Designing a minibinder against a DUF4242 domain-containing protein

The target was a DUF4242 domain-containing protein from Dethiobacter alkaliphilus.

Target sequence: MPLFLIKRNFGKITDEQLGSKASTSKKVCSAMPGVTWVRSYLSLENDEKVTYCIYEAPDADTVAKQAKDAGLPADEVIPLEAEIDPDTVQ

Starting minibinder sequence: NNLEHLSKKERAREELEDKISKLRSGAKKIKVSEEKREEFFRELDRGREELNRALDEIEDDEKEVRNVLMNFSSDLTGAYYDLVEEAKQ

Predicted structure:
């Protein structure tokens, strides 16, 4: 199952606005076969809200469509080749 | 020559209008009461008005305009999927 890392810079939106966008994203993902929102991490970068989102999707075009439908930035879309888990490292 | 150039704000207004048109067309096909459908259409109209007000308060900067557009676009998408869920009940 392909994984993608998406960087999203929302600018200086409020926590409430970010929550609303996250709710919309969840709704859009529920309507898109093969798309799963795995998790996101919020960072504050120069007072701007930036998220790093992990999605499962069939391809990058599907990730871009989800972002467009949900009204979300997709500043970078990076396919992830593998997960490196400390528990599996010798 | 700027006869055919659109400001970033005007392009954002056009993008929202295109989205509103698509959402309106989709909502006509959703099996909900006319009252619920009309409420959604009013929400689309309010979203247009609110976007225009928000754009008037910022500079014609690509990043600021994009963030404003995405905020309202996301809100309207959310409202549309709420209408879809209503139809399943």
């Amino acid at each position: 199952m392909p994984l993608f890392l998406i960087k999203r810079n929302f600018g200086k939106i409020t926590d409430e606005q970010l929550g609303s966008k996250a709710s919309t994203s969840k709704k859009v993902c529920s309507a898109m076969p093969g798309v799963t929102w795995v998790r996101s991490y919020l960072s504050l970068e120069n007072d701007e809200k930036v998220t790093y989102c992990i999605y499962e999707a069939p391809d990058a075009d599907t990730v871009a469509k989800q972002a467009k439908d949900a009204g979300l930035p997709a500043d970078e879309v990076i396919p992830l080749e593998a997960e490196i888990d400390p528990d599996t490292v010798q | 020559n700027n006869l055919e150039h659109l400001s970033k704000k005007e392009r954002a207004r056009e993008e929202l209008e295109d989205k509103i048109s698509k959402l309106r067309s989709g909502a006509k096909k959703i099996k909900v009461s006319e009252e619920k459908r009309e409420e959604f259409f009013r929400e689309l109209d309010r979203g247009r008005e609110e976007l225009n007000r928000a754009l008037d308060e910022i500079e014609d900067d690509e990043k600021e305009v994009r963030n404003v557009l995405m905020n309202f676009s996301s809100d309207l998408t959310g409202a549309y999927y709420d209408l879809v869920e209503e139809a399943k009940q």

The structures described here were computed rather than measured, and every statement about binding is a prediction drawn from a modelled interface.

The first variant carried N67L, exchanging a polar amide in the binder's third helix for a hydrophobic side chain of similar size. The starting design could not be placed reliably on the target, so Asn67 had no assignable contacts. Predicted binding was about the same, and the starting design remained the parent, the best design so far and the basis for the next variant. Placement was still uncertain with Leu67.

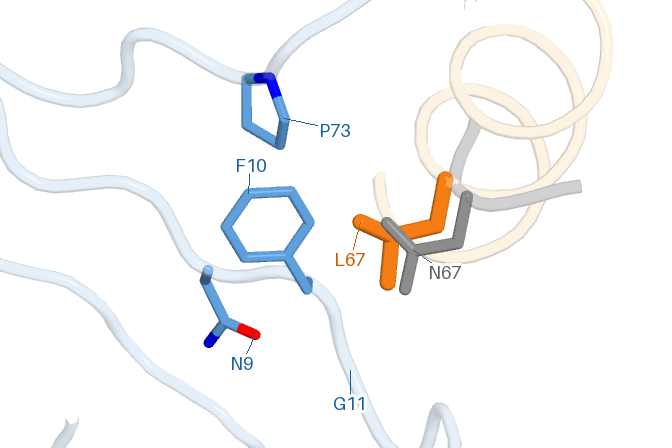
The N67L replacement near target Asn9, Phe10, Gly11 and Pro73, with the old side chain in gray, the new one in orange and target residues in blue. In every panel, a dashed line is a polar contact in that particular model; the discussion ignores those that don't recur across predictions.

One turn along the same helix, N71H put an imidazole ring in place of the amide of Asn71, whose partners were likewise unknown. Predicted affinity fell. The variant had no dependable position on the target, so contacts could not explain the loss.

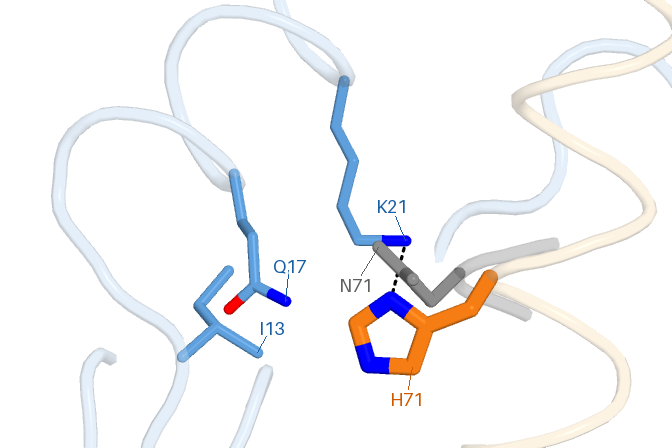
The N71H replacement with target Ile13, Gln17 and Lys21.

S74V, also in the third helix, replaced a small serine of undetermined contacts with a branched, nonpolar residue. The calculation disfavored it. Losing the hydroxyl may have removed an opportunity for hydrogen bonding, although the modelled complex was too uncertain to show this.

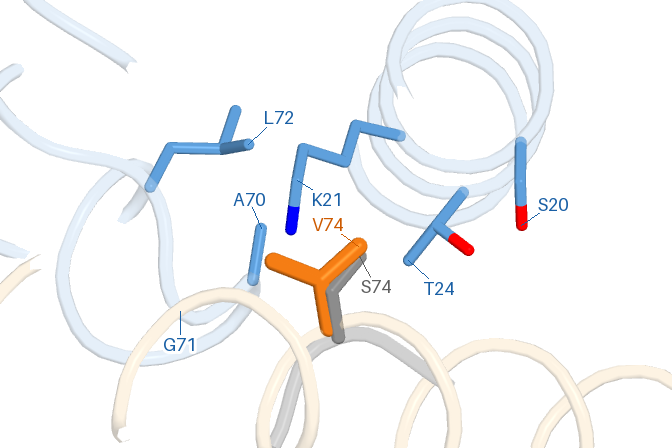
The S74V replacement with target Lys21, Thr24, Ala70 and Gly71 among the residues drawn.

Toward the end of that helix, Y81F kept the aromatic ring of Tyr81 and removed its hydroxyl. What the tyrosine touched in the parent was unresolved. Predicted binding was weaker with phenylalanine. This suggested some value in the hydroxyl, but no partner for it could be identified.

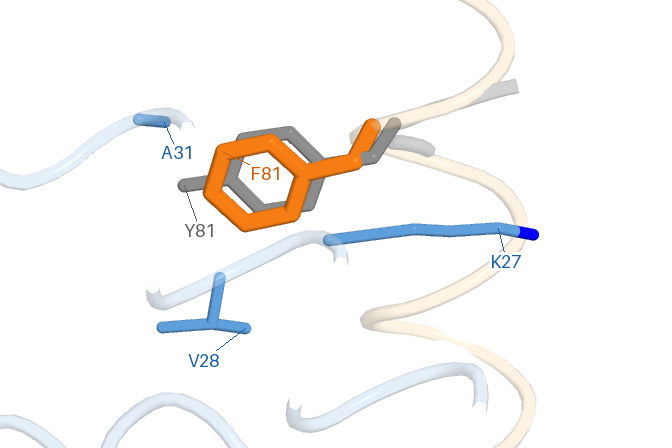
The Y81F replacement beside target Lys27, Val28 and Ala31.

N67Y introduced a large aromatic side chain at binder Asn67, still without known contacts. This variant was disfavored by the calculation. It found no well-defined seat on the target, which left the reason open.

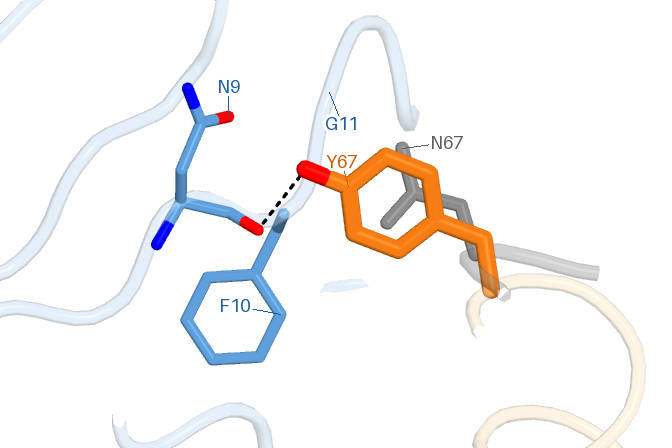
The N67Y replacement with target Asn9, Phe10 and Gly11.

N67G removed the side chain of the same asparagine altogether. Predicted affinity fell relative to the parent. No trustworthy contacts emerged, but glycine tends to destabilize helices, and that may have contributed here.

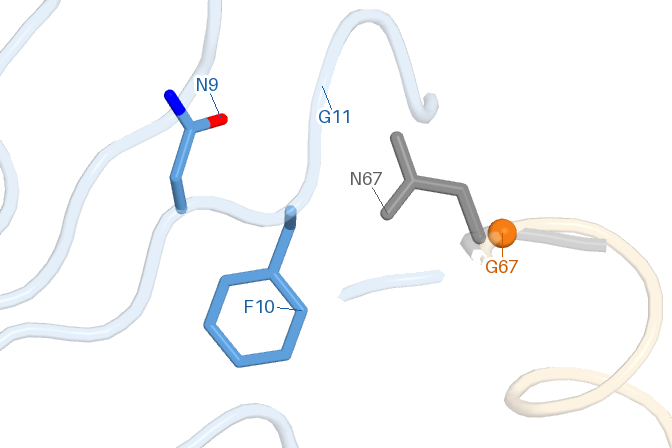
The N67G replacement near target Asn9, Phe10 and Gly11.

In the binder's second helix, A54V enlarged an alanine with no established target partner. The result was weaker predicted binding. The arrangement of the two proteins remained doubtful and offered no explanation. Valine suits a helix less well than alanine, so an effect on the binder's own fold was one possibility.

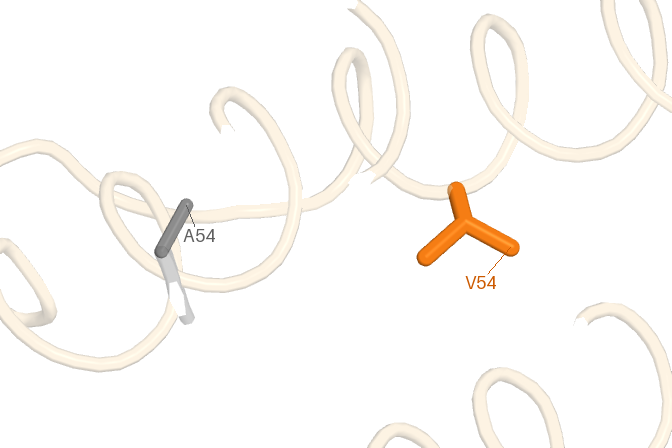
The A54V replacement, with the old binder laid onto the new pose and no target residue close enough to be drawn.

N67V placed valine in the third helix, at the asparagine whose contacts remained undefined. The calculation disfavored the replacement, and the starting design stayed the parent. Again there was no reliable interface to inspect. Since leucine had been tolerated here, the cost perhaps came from valine's shape, which branches next to the backbone, more than from its hydrophobicity.

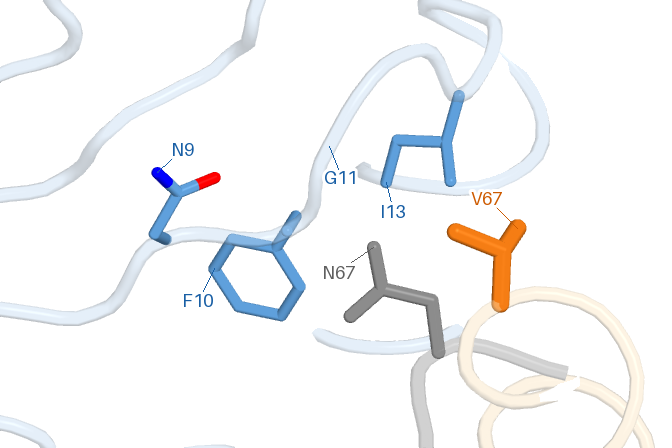
The N67V replacement with target Asn9, Phe10, Gly11 and Ile13.

M70H/S74T/T77V changed successive turns along one face of the third helix, where Met70, Ser74 and Thr77 had no assignable partners. Predicted affinity rose, and this variant became the parent.

The binder now took up a well-defined position. Its His70 lay against target Gly71, Leu72 and Pro73, hydrogen bonded to the backbone of Gly71, and used its own backbone to bond with target Lys21. Binder Thr74 rested against target Lys21 and Thr24 and also hydrogen bonded to the Gly71 backbone. Binder Val77 contacted target Thr24, Asp69 and Ala70. Glycine leaves its backbone accessible, so the target loop at Gly71 plausibly suited polar side chains, while valine covered the neighboring helical surface. Because the replacements arrived together, none could be credited alone.

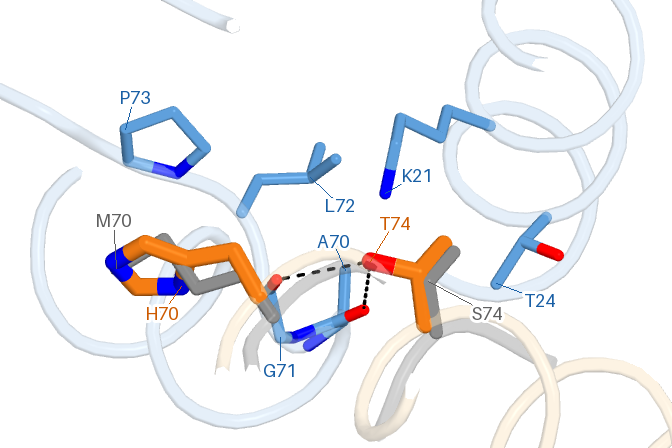
The S74T and M70H replacements with target Lys21, Thr24, Ala70, Gly71, Leu72 and Pro73.

N67E/H70T/D82I altered positions spread along the third helix. In the parent, Asn67 only grazed target Asn9, Phe10 and Gly11, His70 engaged target Lys21 and the Gly71 loop, and Asp82 formed a salt bridge with target Lys27. Predicted binding was far weaker, and the variant was set aside. It could no longer be positioned with confidence. Loss of the histidine ring against the loop was a plausible cause, but its effect could not be separated from the charge added at position 67 or removed at position 82.

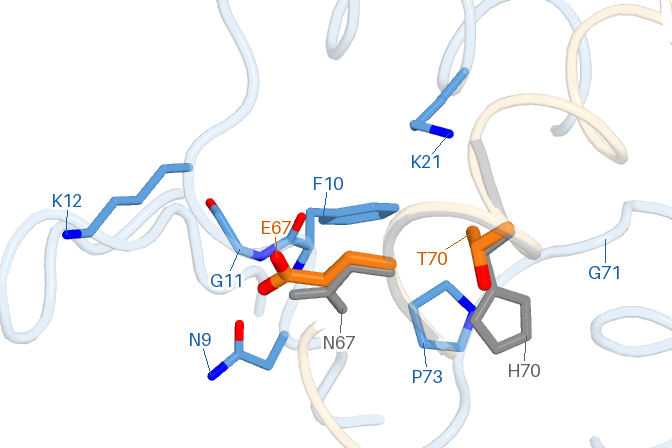
The H70T and N67E replacements, with the variant laid onto the earlier design's pose and target residues including Asn9, Phe10, Gly11, Lys21, Gly71 and Pro73.

T74S restored the original serine, removing a methyl group from a threonine that touched target Lys21 and Thr24 and bonded to the Gly71 backbone. Predicted affinity was essentially unchanged, so the parent kept Thr74. Ser74 hydrogen bonded to target Lys21 and sat against Gly71, while binder His70 lost its hydrogen bond to that glycine. The rearranged contacts apparently served about equally well. Together with the earlier valine result, obtained in a different parent, this suggested that the hydroxyl mattered more than the methyl.

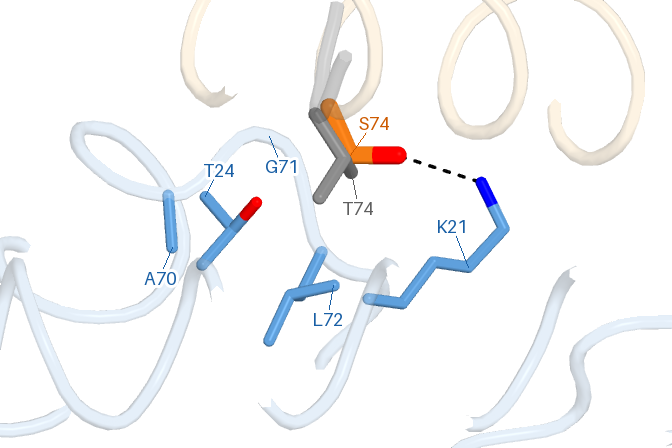
The T74S replacement with target Lys21, Thr24, Ala70, Gly71 and Leu72.

Y81D substituted a short, acidic side chain for binder Tyr81, which lay across Lys27, Val28 and Ala31 on a target helix. Predicted affinity fell sharply, and tyrosine was retained. With Asp81 the binder lost its defined placement. Although a carboxylate might pair with a lysine, it probably could not replace a broad ring covering valine, alanine and the lysine's hydrocarbon stem. The ring may not have been the whole explanation, since phenylalanine had also been disfavored in the starting design.

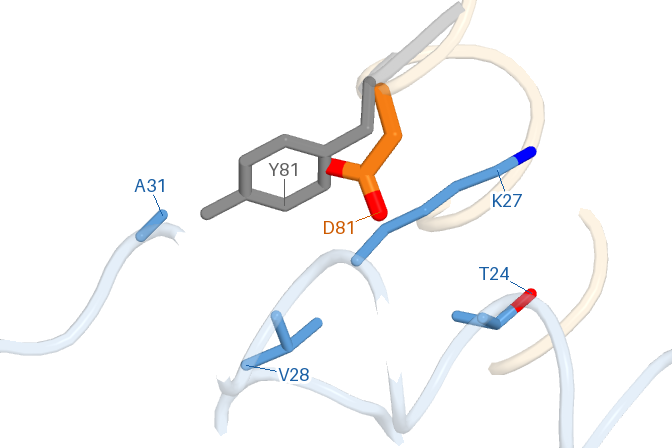
The Y81D replacement, with the variant laid onto the earlier design's pose beside target Thr24, Lys27, Val28 and Ala31.

In the first helix, K22T put a short, neutral residue in place of binder Lys22, which sat close to target Lys68. The calculation favored this variant, making it the new parent. Thr22 made no persistent contact with the target. The likely benefit was relief of repulsion between positive charges, an example of how a replacement can improve predicted binding without adding a contact of its own.

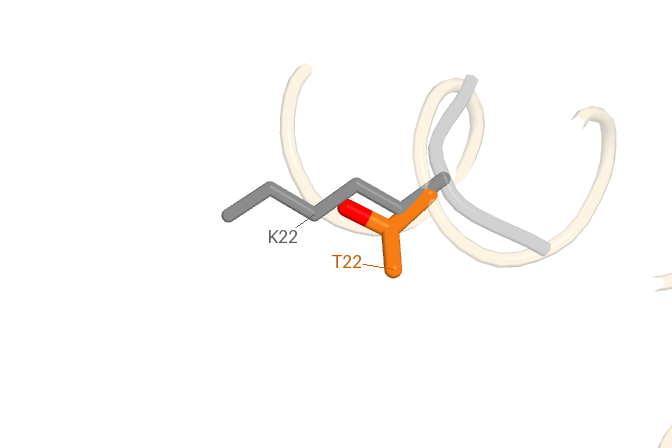
The K22T replacement, with no target residue near enough to be drawn.

D82E lengthened the acidic side chain of binder Asp82, the salt-bridge partner of target Lys27, by one methylene group. Predicted binding stayed about level, and Asp82 was kept. Glu82 had no lasting contact with the target. Because the salt bridge disappeared at no evident cost, it probably contributed little, as is common for charge pairs exposed to water.

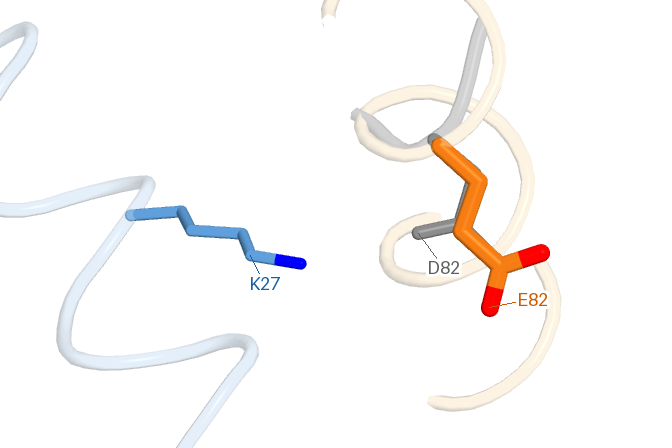
The D82E replacement with target Lys27.

N67L was then made in the current parent, where Asn67 only brushed Asn9, Phe10 and Gly11 on a target strand. Predicted binding was stronger, and the replacement was carried forward. Leu67 settled against that same stretch, probably burying surface that the polar amide had covered poorly. The identical replacement had made no appreciable difference in the starting design. A reasonable inference was that leucine helped only once the rest of the interface held it beside the strand.

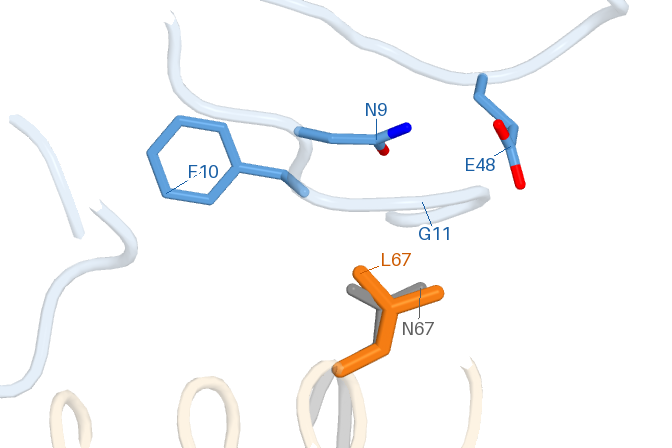
The N67L replacement with target Asn9, Phe10, Gly11 and Glu48.

S73D added a negative charge to the third helix, at a serine that made only glancing contact with target Ala70 and Gly71. Predicted affinity rose, and the variant became the parent. Asp73 fitted against target Gly71, and neighboring binder Thr74 gained a hydrogen bond to the backbone of target Ala70. The aspartate formed no salt bridge with the target, so the gain may have come from closer seating of the helix against the loop. The contacts did not establish a role for the charge itself.

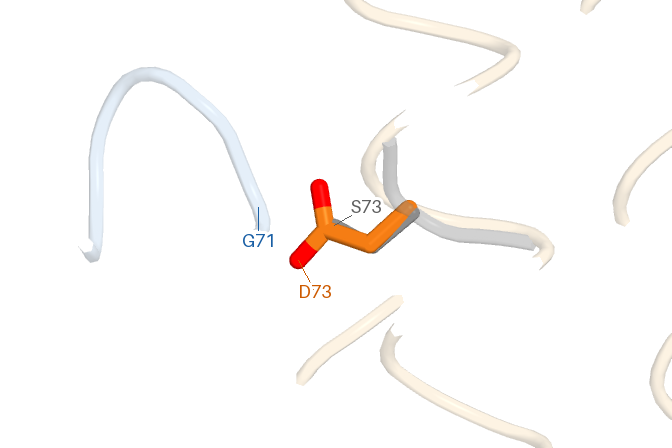
The S73D replacement with target Gly71.

The best design overall carried K22T/N67L/M70H/S73D/S74T/T77V. Its predicted binding was far stronger than that of the starting design, and its interface was modelled with confidence.

Final minibinder sequence: NNLEHLSKKERAREELEDKISTLRSGAKKIKVSEEKREEFFRELDRGREELNRALDEIEDDEKEVRLVLHNFDTDLVGAYYDLVEEAKQ

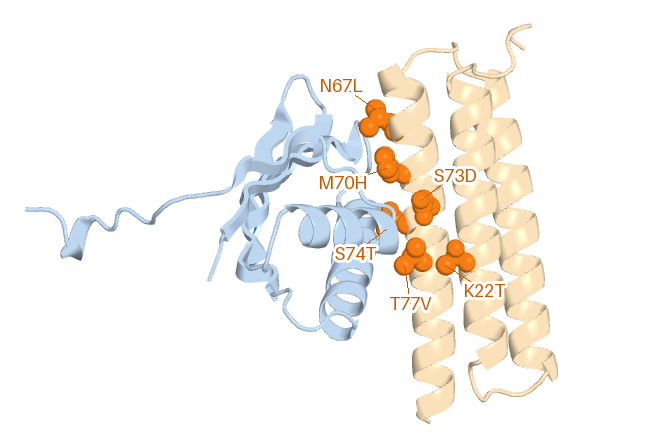
The whole final complex, with the target in pale blue, the binder in pale orange and side chains that differ from the start as orange spheres.

Against this target, the predictions favored a binder whose third helix carried most of the interface, centered on the target loop of Gly71, Leu72 and Pro73. In the final model, binder His70 lay against that loop and hydrogen bonded to its backbone, with Asp73 close against target Gly71. Binder position 74 appeared to need a small hydroxyl-bearing residue: threonine bonded to the backbone of target Ala70 and Gly71, and serine had done about as well when tested. A compact, nonpolar Val77 covered target Thr24, Asp69 and Ala70, although neither it nor His70 was tested alone.

On either side of this center, the predictions favored leucine at binder position 67, against target Phe10 and Gly11, and tyrosine at position 81, against target Lys27 and Val28. Binder Asn71, preferred to histidine in the starting design, hydrogen bonded to target Lys21. Binder Lys19 bonded to the backbone of target Lys68 and Asp69, and binder Lys63 paired with target Glu48, but neither was varied. The salt bridge from binder Asp82 to target Lys27 seemed dispensable.

The predictions argued against a positive charge at binder position 22, near target Lys68, where neutral threonine fared better, and strongly against aspartate in place of Tyr81. They also strongly disfavored the combination N67E/H70T/D82I. Tyrosine, glycine or valine at position 67, valine at position 54 or 74, and phenylalanine at position 81 were disfavored too, though only in a parent that lacked a defined interface. As N67L showed, the predicted value of a replacement could depend on the design into which it was placed.